# Mutating an antibody Fv against a DUF4351 domain-containing protein

The target was a DUF4351 domain-containing protein from Sorangium cellulosum.

Target sequence: MAEIHEWFEQFKQSIRKEALQEGFKEGLEKGLKEGQIRPLARQFEKKLGRPLSEAEQFVLVERFDRLGLNRLDDVRLELSADALAAWLAEPAAH

Starting Fv, numbered sequentially along each chain: VH: EVQLVESGPGLVKPSETLSLTCTVSRFFNIRFFLTWIRQPPGKGLEWIGGIVYKGFPLYSSWAKSRVTISVDTSKNQFSLKLSSVTAADTAVYYCARAFVLILRPSIIIYLWGQGTLVTVSS VL: DIQMTQSPSSLSASVGDRVTITCQSIKSDGSDYVGWYQQKPGKAPKLLIYETSNLHSGVPSRFSGSGSGTDFTLTISSLQPEDFATYYCAGIDYSTNSYTFGQGTKVEIK

Modelled complex:
Amino acid sequence: MAEIHEWFEQFKQSIRKEALQEGFKEGLEKGLKEGQIRPLARQFEKKLGRPLSEAEQFVLVERFDRLGLNRLDDVRLELSADALAAWLAEPAAH
Amino acid sequence: EVQLVESGPGLVKPSETLSLTCTVSRFFNIRFFLTWIRQPPGKGLEWIGGIVYKGFPLYSSWAKSRVTISVDTSKNQFSLKLSSVTAADTAVYYCARAFVLILRPSIIIYLWGQGTLVTVSS
Amino acid sequence: DIQMTQSPSSLSASVGDRVTITCQSIKSDGSDYVGWYQQKPGKAPKLLIYETSNLHSGVPSRFSGSGSGTDFTLTISSLQPEDFATYYCAGIDYSTNSYTFGQGTKVEIK
Repeated sequence: MAEIHEWFEQFKQSIRKEALQEGFKEGLEKGLKEGQIRPLARQFEKKLGRPLSEAEQFVLVERFDRLGLNRLDDVRLELSADALAAWLAEPAAH
Repeated sequence: EVQLVESGPGLVKPSETLSLTCTVSRFFNIRFFLTWIRQPPGKGLEWIGGIVYKGFPLYSSWAKSRVTISVDTSKNQFSLKLSSVTAADTAVYYCARAFVLILRPSIIIYLWGQGTLVTVSS
Repeated sequence: DIQMTQSPSSLSASVGDRVTITCQSIKSDGSDYVGWYQQKPGKAPKLLIYETSNLHSGVPSRFSGSGSGTDFTLTISSLQPEDFATYYCAGIDYSTNSYTFGQGTKVEIK
């Protein structure tokens, strides 16, 4: 059965389509919380000098849900690139 | 802090439709998969299906013929309808939020509602 | 129908014991990954481990996960009283087009 496989492909295409549209409409279409997390993810990537892995994207989203924007901004501003990578990898981080 | 709360009738008659709503306290990411899981009393977890924010549903094979999952983005809600219920559908129903990994396909169910018991009885 | 099979179905152990729970899928294409979930009586499950070996935020370091192919393991290095629970593995099953949970392993404190 290929339904879950096809679902993943459709979902992947949906993400690509949304990313293309976002170059023109970023922040307007998703509501406040979604608009906050994408700029935050880009700021994390800038600090790290590389893209976030999918696992790191999950961690960022989970911590945004639990800790909020202000805490994630503080962590990004206060930590070095290496310390930020370690913070993302540390399950006990807060 | 994000929370999920299930709501709906706790008692449903045989042959009728079980209908549940999950309210999410804070807003969504497009990578989120909103999913329903059930647990019959004294038994294990059974995945029903889910939906991404943009309305791409996915159902377990047993659920396809009887289940509809939908999302109402204006109300921060998603719903479960299970038709033609029998006593075998008595269970605690959980709504949950998952993150979808695409490159190494995976569904990570990281945030669960408290669950609501639905009893199917005449 | 393909299931994830957990072993054992139940176990009793003392505080401080090392506990190992296994999860076996019938089929593997080499890209299979599992999550581990903990459920205490009357409570919703919670995530412990994602993608086989990654510890979820806030989960104590005595929990660890490993495995590959069809065989996966959850280990509790030193069992604590709060670890009395039922544990479930879960993952994508492409043959049944489903996210599938194992049948569960109940851990009881002696």

All structures and binding outcomes here were predicted in silico, not measured.

## Trial 1

Heavy L101Y/light I92R underperformed the starting sequence in silico by a wide margin. Heavy L101 had rested against target E54, and light I92 against target I4 and F8, but the variant could not be placed reliably. Burying arginine beside nonpolar residues was a plausible cost, although the two mutations were not separated. The starting design remained the parent sequence.

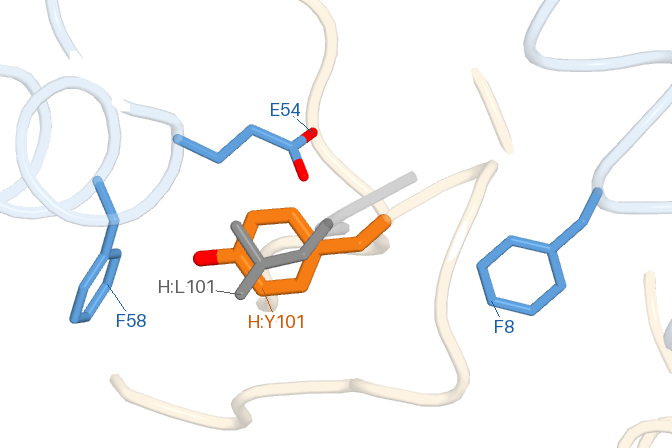
Heavy L101Y near target F8, E54 and F58, with the old side chain gray, the new one orange and target residues blue. These views use one predicted model apiece and draw its polar contacts as dashes; the text follows the consensus of the predictions, so the two can differ.

## Trial 2

Heavy L58F greatly underperformed the parent sequence and was discarded. Leucine had fitted against target I4 and W7, whereas phenylalanine gave no dependable model of the complex. Both are hydrophobic, so the likely problem was the size and rigidity of the ring.

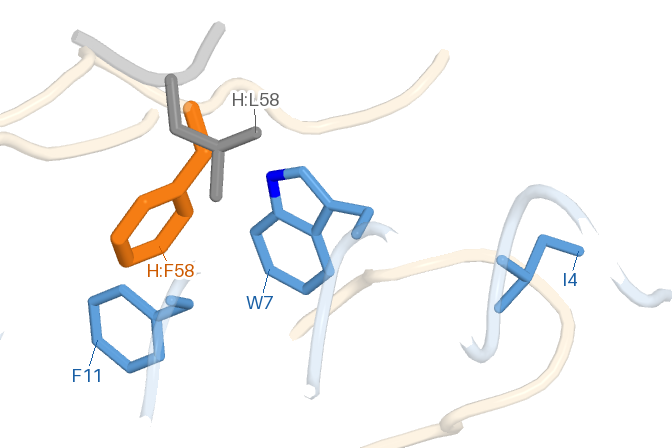
Heavy L58F beside target I4, W7 and F11.

## Trial 3

With heavy F27K/I30S/F56Y/F99Y, the design underperformed severely, and the parent sequence stayed. Heavy F27 had contacted target K33, heavy I30 target I15 and E18, heavy F56 target W7 and S14, and heavy F99 target Q57, F58 and V61. No clear binding mode remained. Every mutation added polarity at a packing site, but none could be blamed individually.

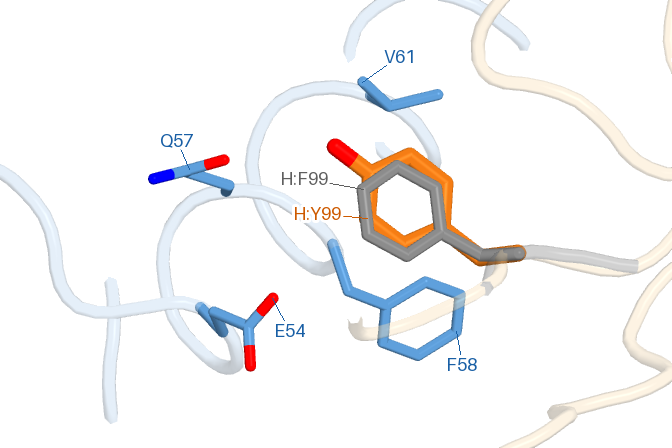
Heavy F99Y with target E54, Q57, F58 and V61.

## Trial 4

Heavy V100I outperformed the parent sequence in silico and was carried forward. Both side chains lay against target W7, F8 and F11. Isoleucine keeps the branching of valine and adds a carbon, so it probably filled this aromatic patch more completely without needing new partners.

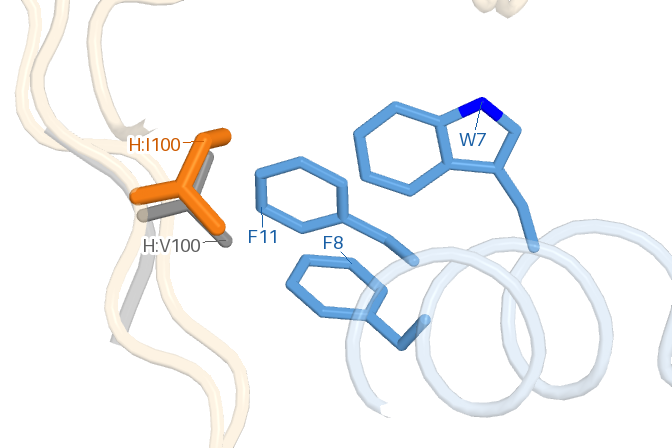
Heavy V100I among target W7, F8 and F11.

## Trial 5

Heavy I30P/S106L with light Y94A/N97A underperformed the new parent sequence and was dropped. Heavy P30 left target I15 and E18 and only grazed target G27 and L28. Light A94 gave up target I4, light A97 lost hydrogen bonds to the backbone of target E3 and I4, and heavy L106 found no stable partner. The Fv also shifted, taking heavy F33 and V52 off target W7, which suggested that the cost extended beyond the mutated sites.

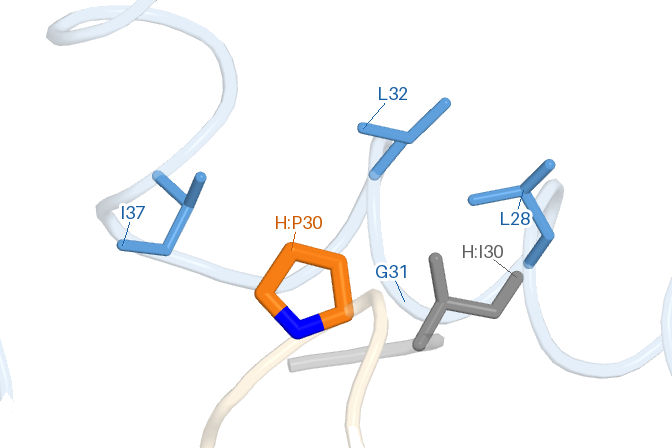
Heavy I30P with target L28, G31, L32 and I37.

## Trial 6

The pair heavy L111N/light S57R markedly underperformed and was not kept. Heavy L111 had made no consistent target contact, while light S57 had hydrogen-bonded to target R66. Repulsion between the two arginines was one possible explanation, but with no trustworthy pose, an effect of heavy L111N on its own loop could not be excluded.

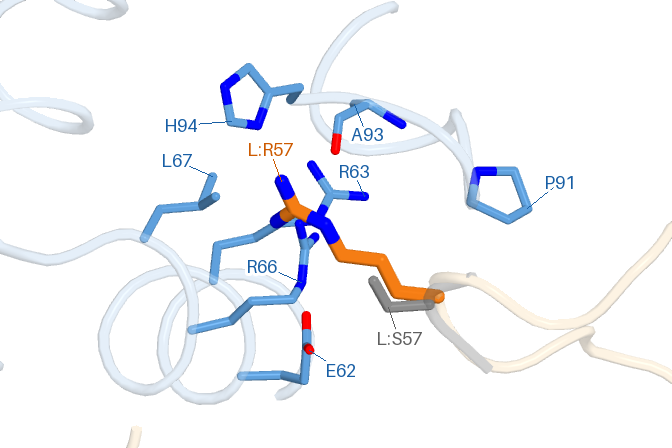
Light S57R near target E62, R63, R66 and P91.

## Trial 7

On its own, light Y94R underperformed heavily in silico, so tyrosine stayed. Its ring had covered target I4, and the arginine variant had no well-defined placement. A charged side chain was probably a poor substitute against an aliphatic partner.

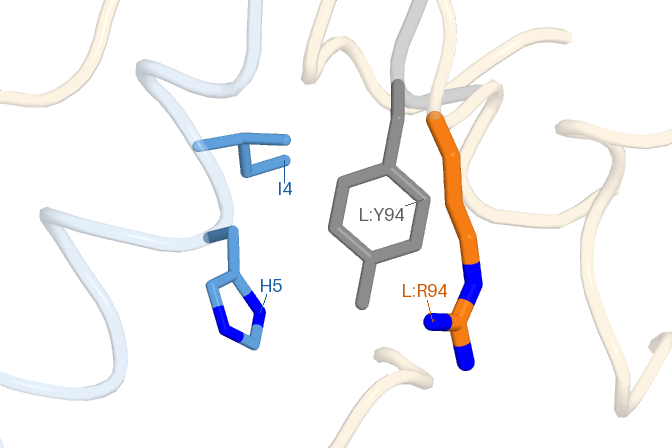
Light Y94R beside target I4 and H5.

## Trial 8

Heavy F32M/V52I/I108Y with light Y94E also greatly underperformed and was set aside. Heavy F32 had touched target V61, heavy V52 target W7 and F11, heavy I108 target F58, and light Y94 target I4. With these hydrophobic contacts altered together and no reliable complex to inspect, the cause stayed unresolved.

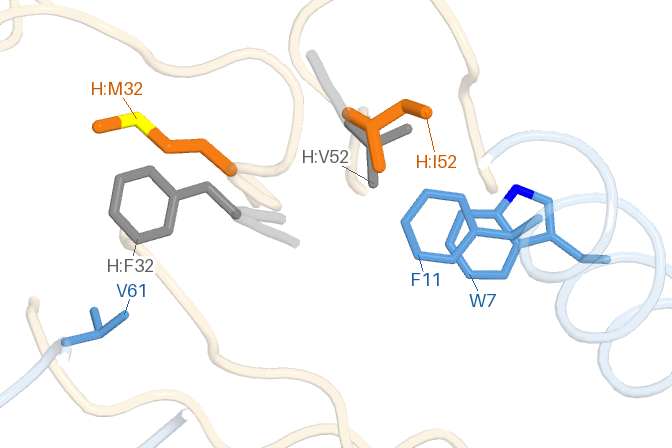
Heavy F32M/V52I with target W7, F11 and V61.

## Trial 9

Heavy I102R underperformed by a large margin and was rejected. Isoleucine had nestled against target F11, K12 and I15, with a backbone hydrogen bond to target E54. The variant could not be positioned with confidence, perhaps because it brought a positive charge into a largely nonpolar site beside a lysine.

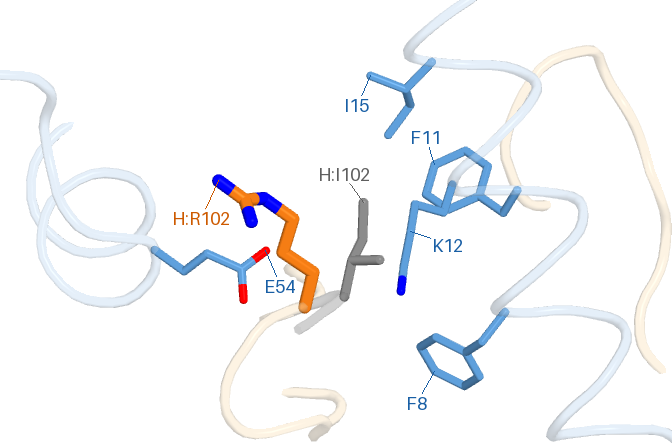
Heavy I102R among target F8, F11, K12, I15 and E54.

## Trial 10

Combining heavy N29D/L103D/Y110Q with light N97G gave a design that severely underperformed, leaving the parent sequence unchanged. Heavy N29 had only brushed the target, but heavy L103 had engaged target E54, heavy Y110 target F58, and light N97 target E3 and I4. No convincing pose emerged. Losing the ring beside target F58 may have mattered, though that mutation was not isolated.

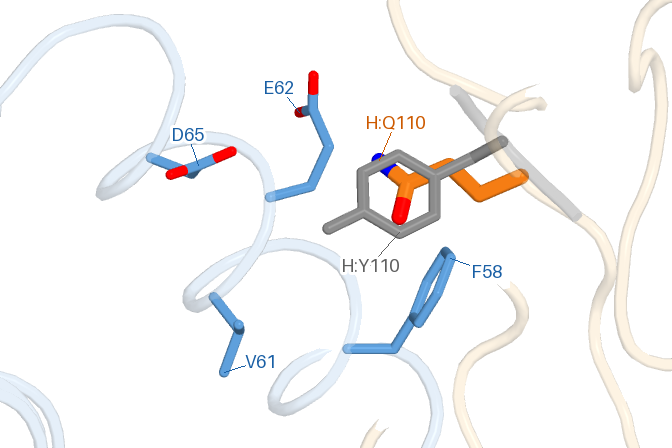
Heavy Y110Q near target F58, V61, E62 and D65.

## Trial 11

Heavy P57I strongly underperformed in silico and was discarded. The proline backbone had accepted a hydrogen bond from target W7, and the variant had no credible pose. A bulky, branched side chain may have distorted this part of CDR-H2.

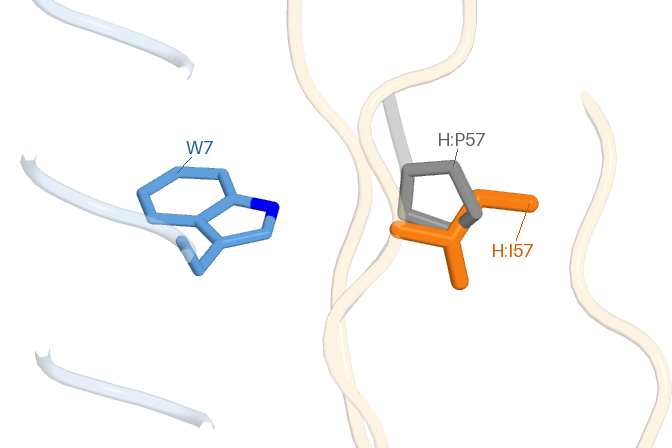
Heavy P57I beside target W7.

## Trial 12

Heavy I30E performed about level with the parent sequence and was not adopted. Packing against target I15 and E18 gave way to a salt bridge with target R38, while light N97 gained a hydrogen bond to target E3. The new polar contacts apparently offset the lost packing.

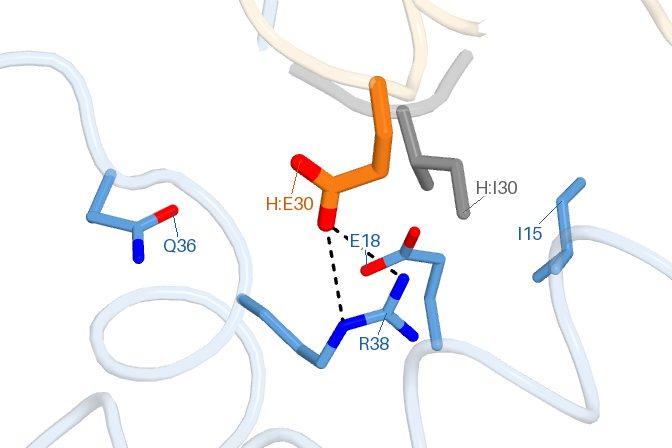
Heavy I30E with target I15, E18, Q36 and R38.

## Trial 13

Heavy I108L underperformed, and isoleucine was retained. Leucine still reached target F58, but the Fv moved: heavy I30 lost target E18, and heavy F33 and V52 lost target W7. Merely relocating a side-chain branch thus seemed enough to disturb packing elsewhere.

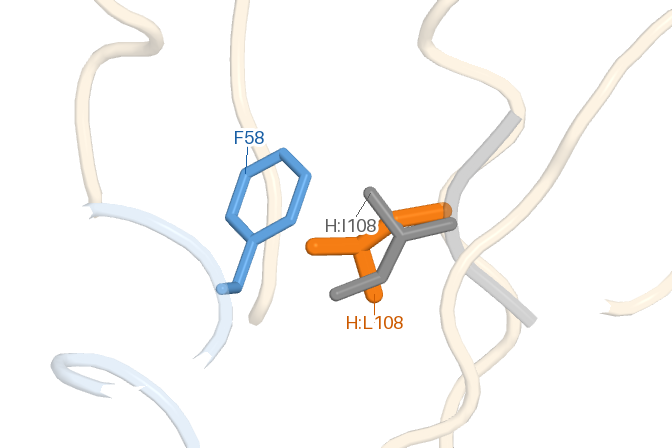
Heavy I108L beside target F58.

## Trial 14

Heavy N29Y/I107W outperformed the parent sequence in silico and replaced it. Where heavy N29 had skimmed target E34, I37 and V61, tyrosine packed against target I37. Heavy W107 kept the contact with target F8 and added target I4, although heavy I100 lost target W7. The larger aromatic side chains probably covered more nonpolar surface, but their separate contributions were unknown.

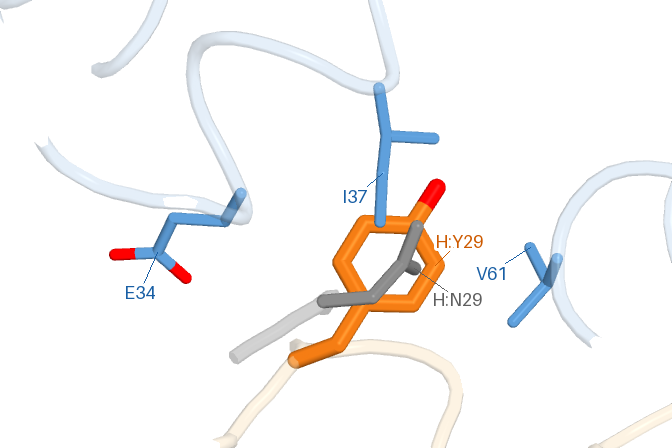
Heavy N29Y near target E34, I37 and V61.

## Trial 15

Heavy V52D/P57A/L103E with light N97G outperformed in silico and became the parent sequence. Heavy D52 exchanged packing against target W7 and F11 for a hydrogen bond to that tryptophan, whose ring NH can donate to a carboxylate. Heavy A57 and light G97 gave up the hydrogen bonds of their predecessors and kept only glancing contacts. Heavy E103 preserved the packing and backbone hydrogen bond with target E54, despite their like charges.

Elsewhere, heavy I100 regained target W7, heavy I30 reached target S14 and heavy F56 reached target E6. However, heavy F56 lost target F11 and its backbone bond to target W7, and heavy I102 lost target K12. These mixed changes did not clearly explain the gain, which belonged to the set as a whole.

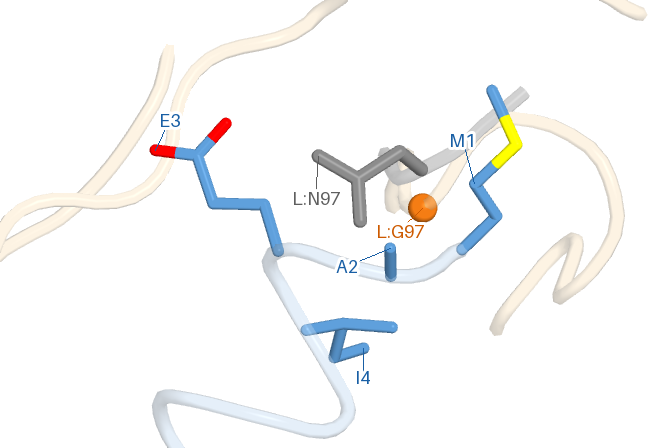
Light N97G with target M1, A2, E3 and I4.

## Trial 16

Heavy F56N roughly matched the parent sequence, which was kept. Ring packing against target E6, W7 and Q10 was replaced by a backbone hydrogen bond to target W7, and heavy R26 formed a salt bridge with target D65. The ring therefore appeared dispensable in this background.

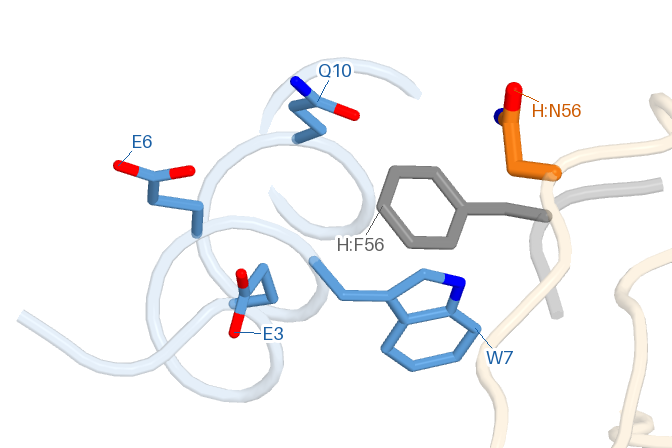
Heavy F56N near target E3, E6, W7 and Q10.

## Trial 17

Heavy F27G/F28Y/Y29H/R97Y underperformed in silico and was not carried forward. Heavy G27 surrendered broad packing against target K33, I37, F64 and D65, and heavy Y97 could not keep the salt bridge to target D65. Heavy Y28 gained a backbone hydrogen bond with target K33, while heavy H29 traded target E34 for V61 and kept target I37. The losses around target D65 plausibly outweighed these gains, although no mutation was tested alone.

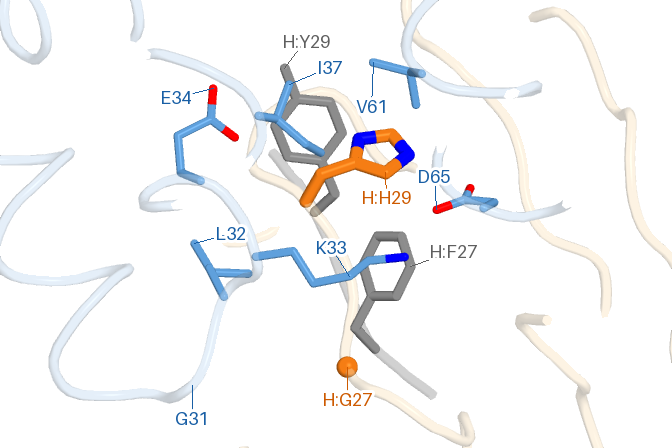
Heavy F27G/Y29H with target K33, E34, I37, V61 and D65.

## The resulting design and what the predictions favored

The best design came from trial 15 and carried heavy N29Y/V52D/P57A/V100I/L103E/I107W with light N97G. It far outperformed the starting sequence in silico, with moderate confidence in its predicted interface.

Final sequence: VH: EVQLVESGPGLVKPSETLSLTCTVSRFFYIRFFLTWIRQPPGKGLEWIGGIDYKGFALYSSWAKSRVTISVDTSKNQFSLKLSSVTAADTAVYYCARAFILIERPSWIIYLWGQGTLVTVSS VL: DIQMTQSPSSLSASVGDRVTITCQSIKSDGSDYVGWYQQKPGKAPKLLIYETSNLHSGVPSRFSGSGSGTDFTLTISSLQPEDFATYYCAGIDYSTGSYTFGQGTKVEIK

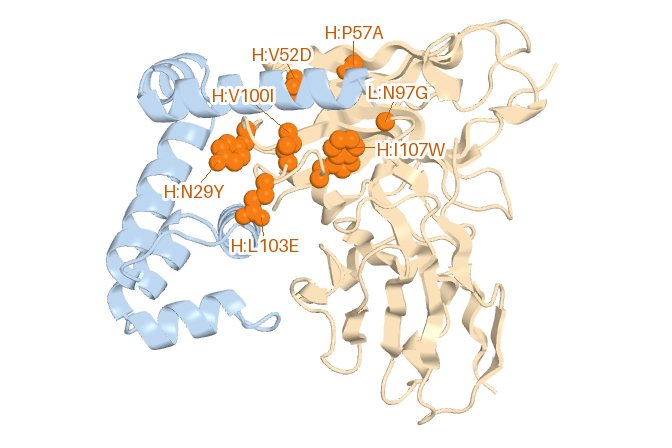
The final complex, with the target pale blue, the binder pale orange and side chains that differ from the start as orange spheres.

The predictions favored closely fitted hydrophobic cover for target I4, W7, F8 and F11. Single mutations supported leucine at heavy 58, isoleucine at heavy 100 and 102, and tyrosine at light 94. Around target F58, isoleucine was preferred to leucine at heavy 108, alongside the rings of heavy F99 and Y110. The best model also retained heavy F27 against the target, salt bridges from heavy R31 to target E54 and heavy R97 to target D65, and a hydrogen bond from light S57 to target R66.

Aromatic residues at heavy 29 and 107 were favored as a pair, and heavy D52, A57 and E103 with light G97 as a group. Heavy 30 tolerated glutamate and heavy 56 asparagine, without benefit. The predictions argued most directly against arginine at heavy 102 or light 94 and against extra bulk at heavy 57 or 58. Hydrophobicity alone was not enough for predicted binding, since size and branching also had to suit each site.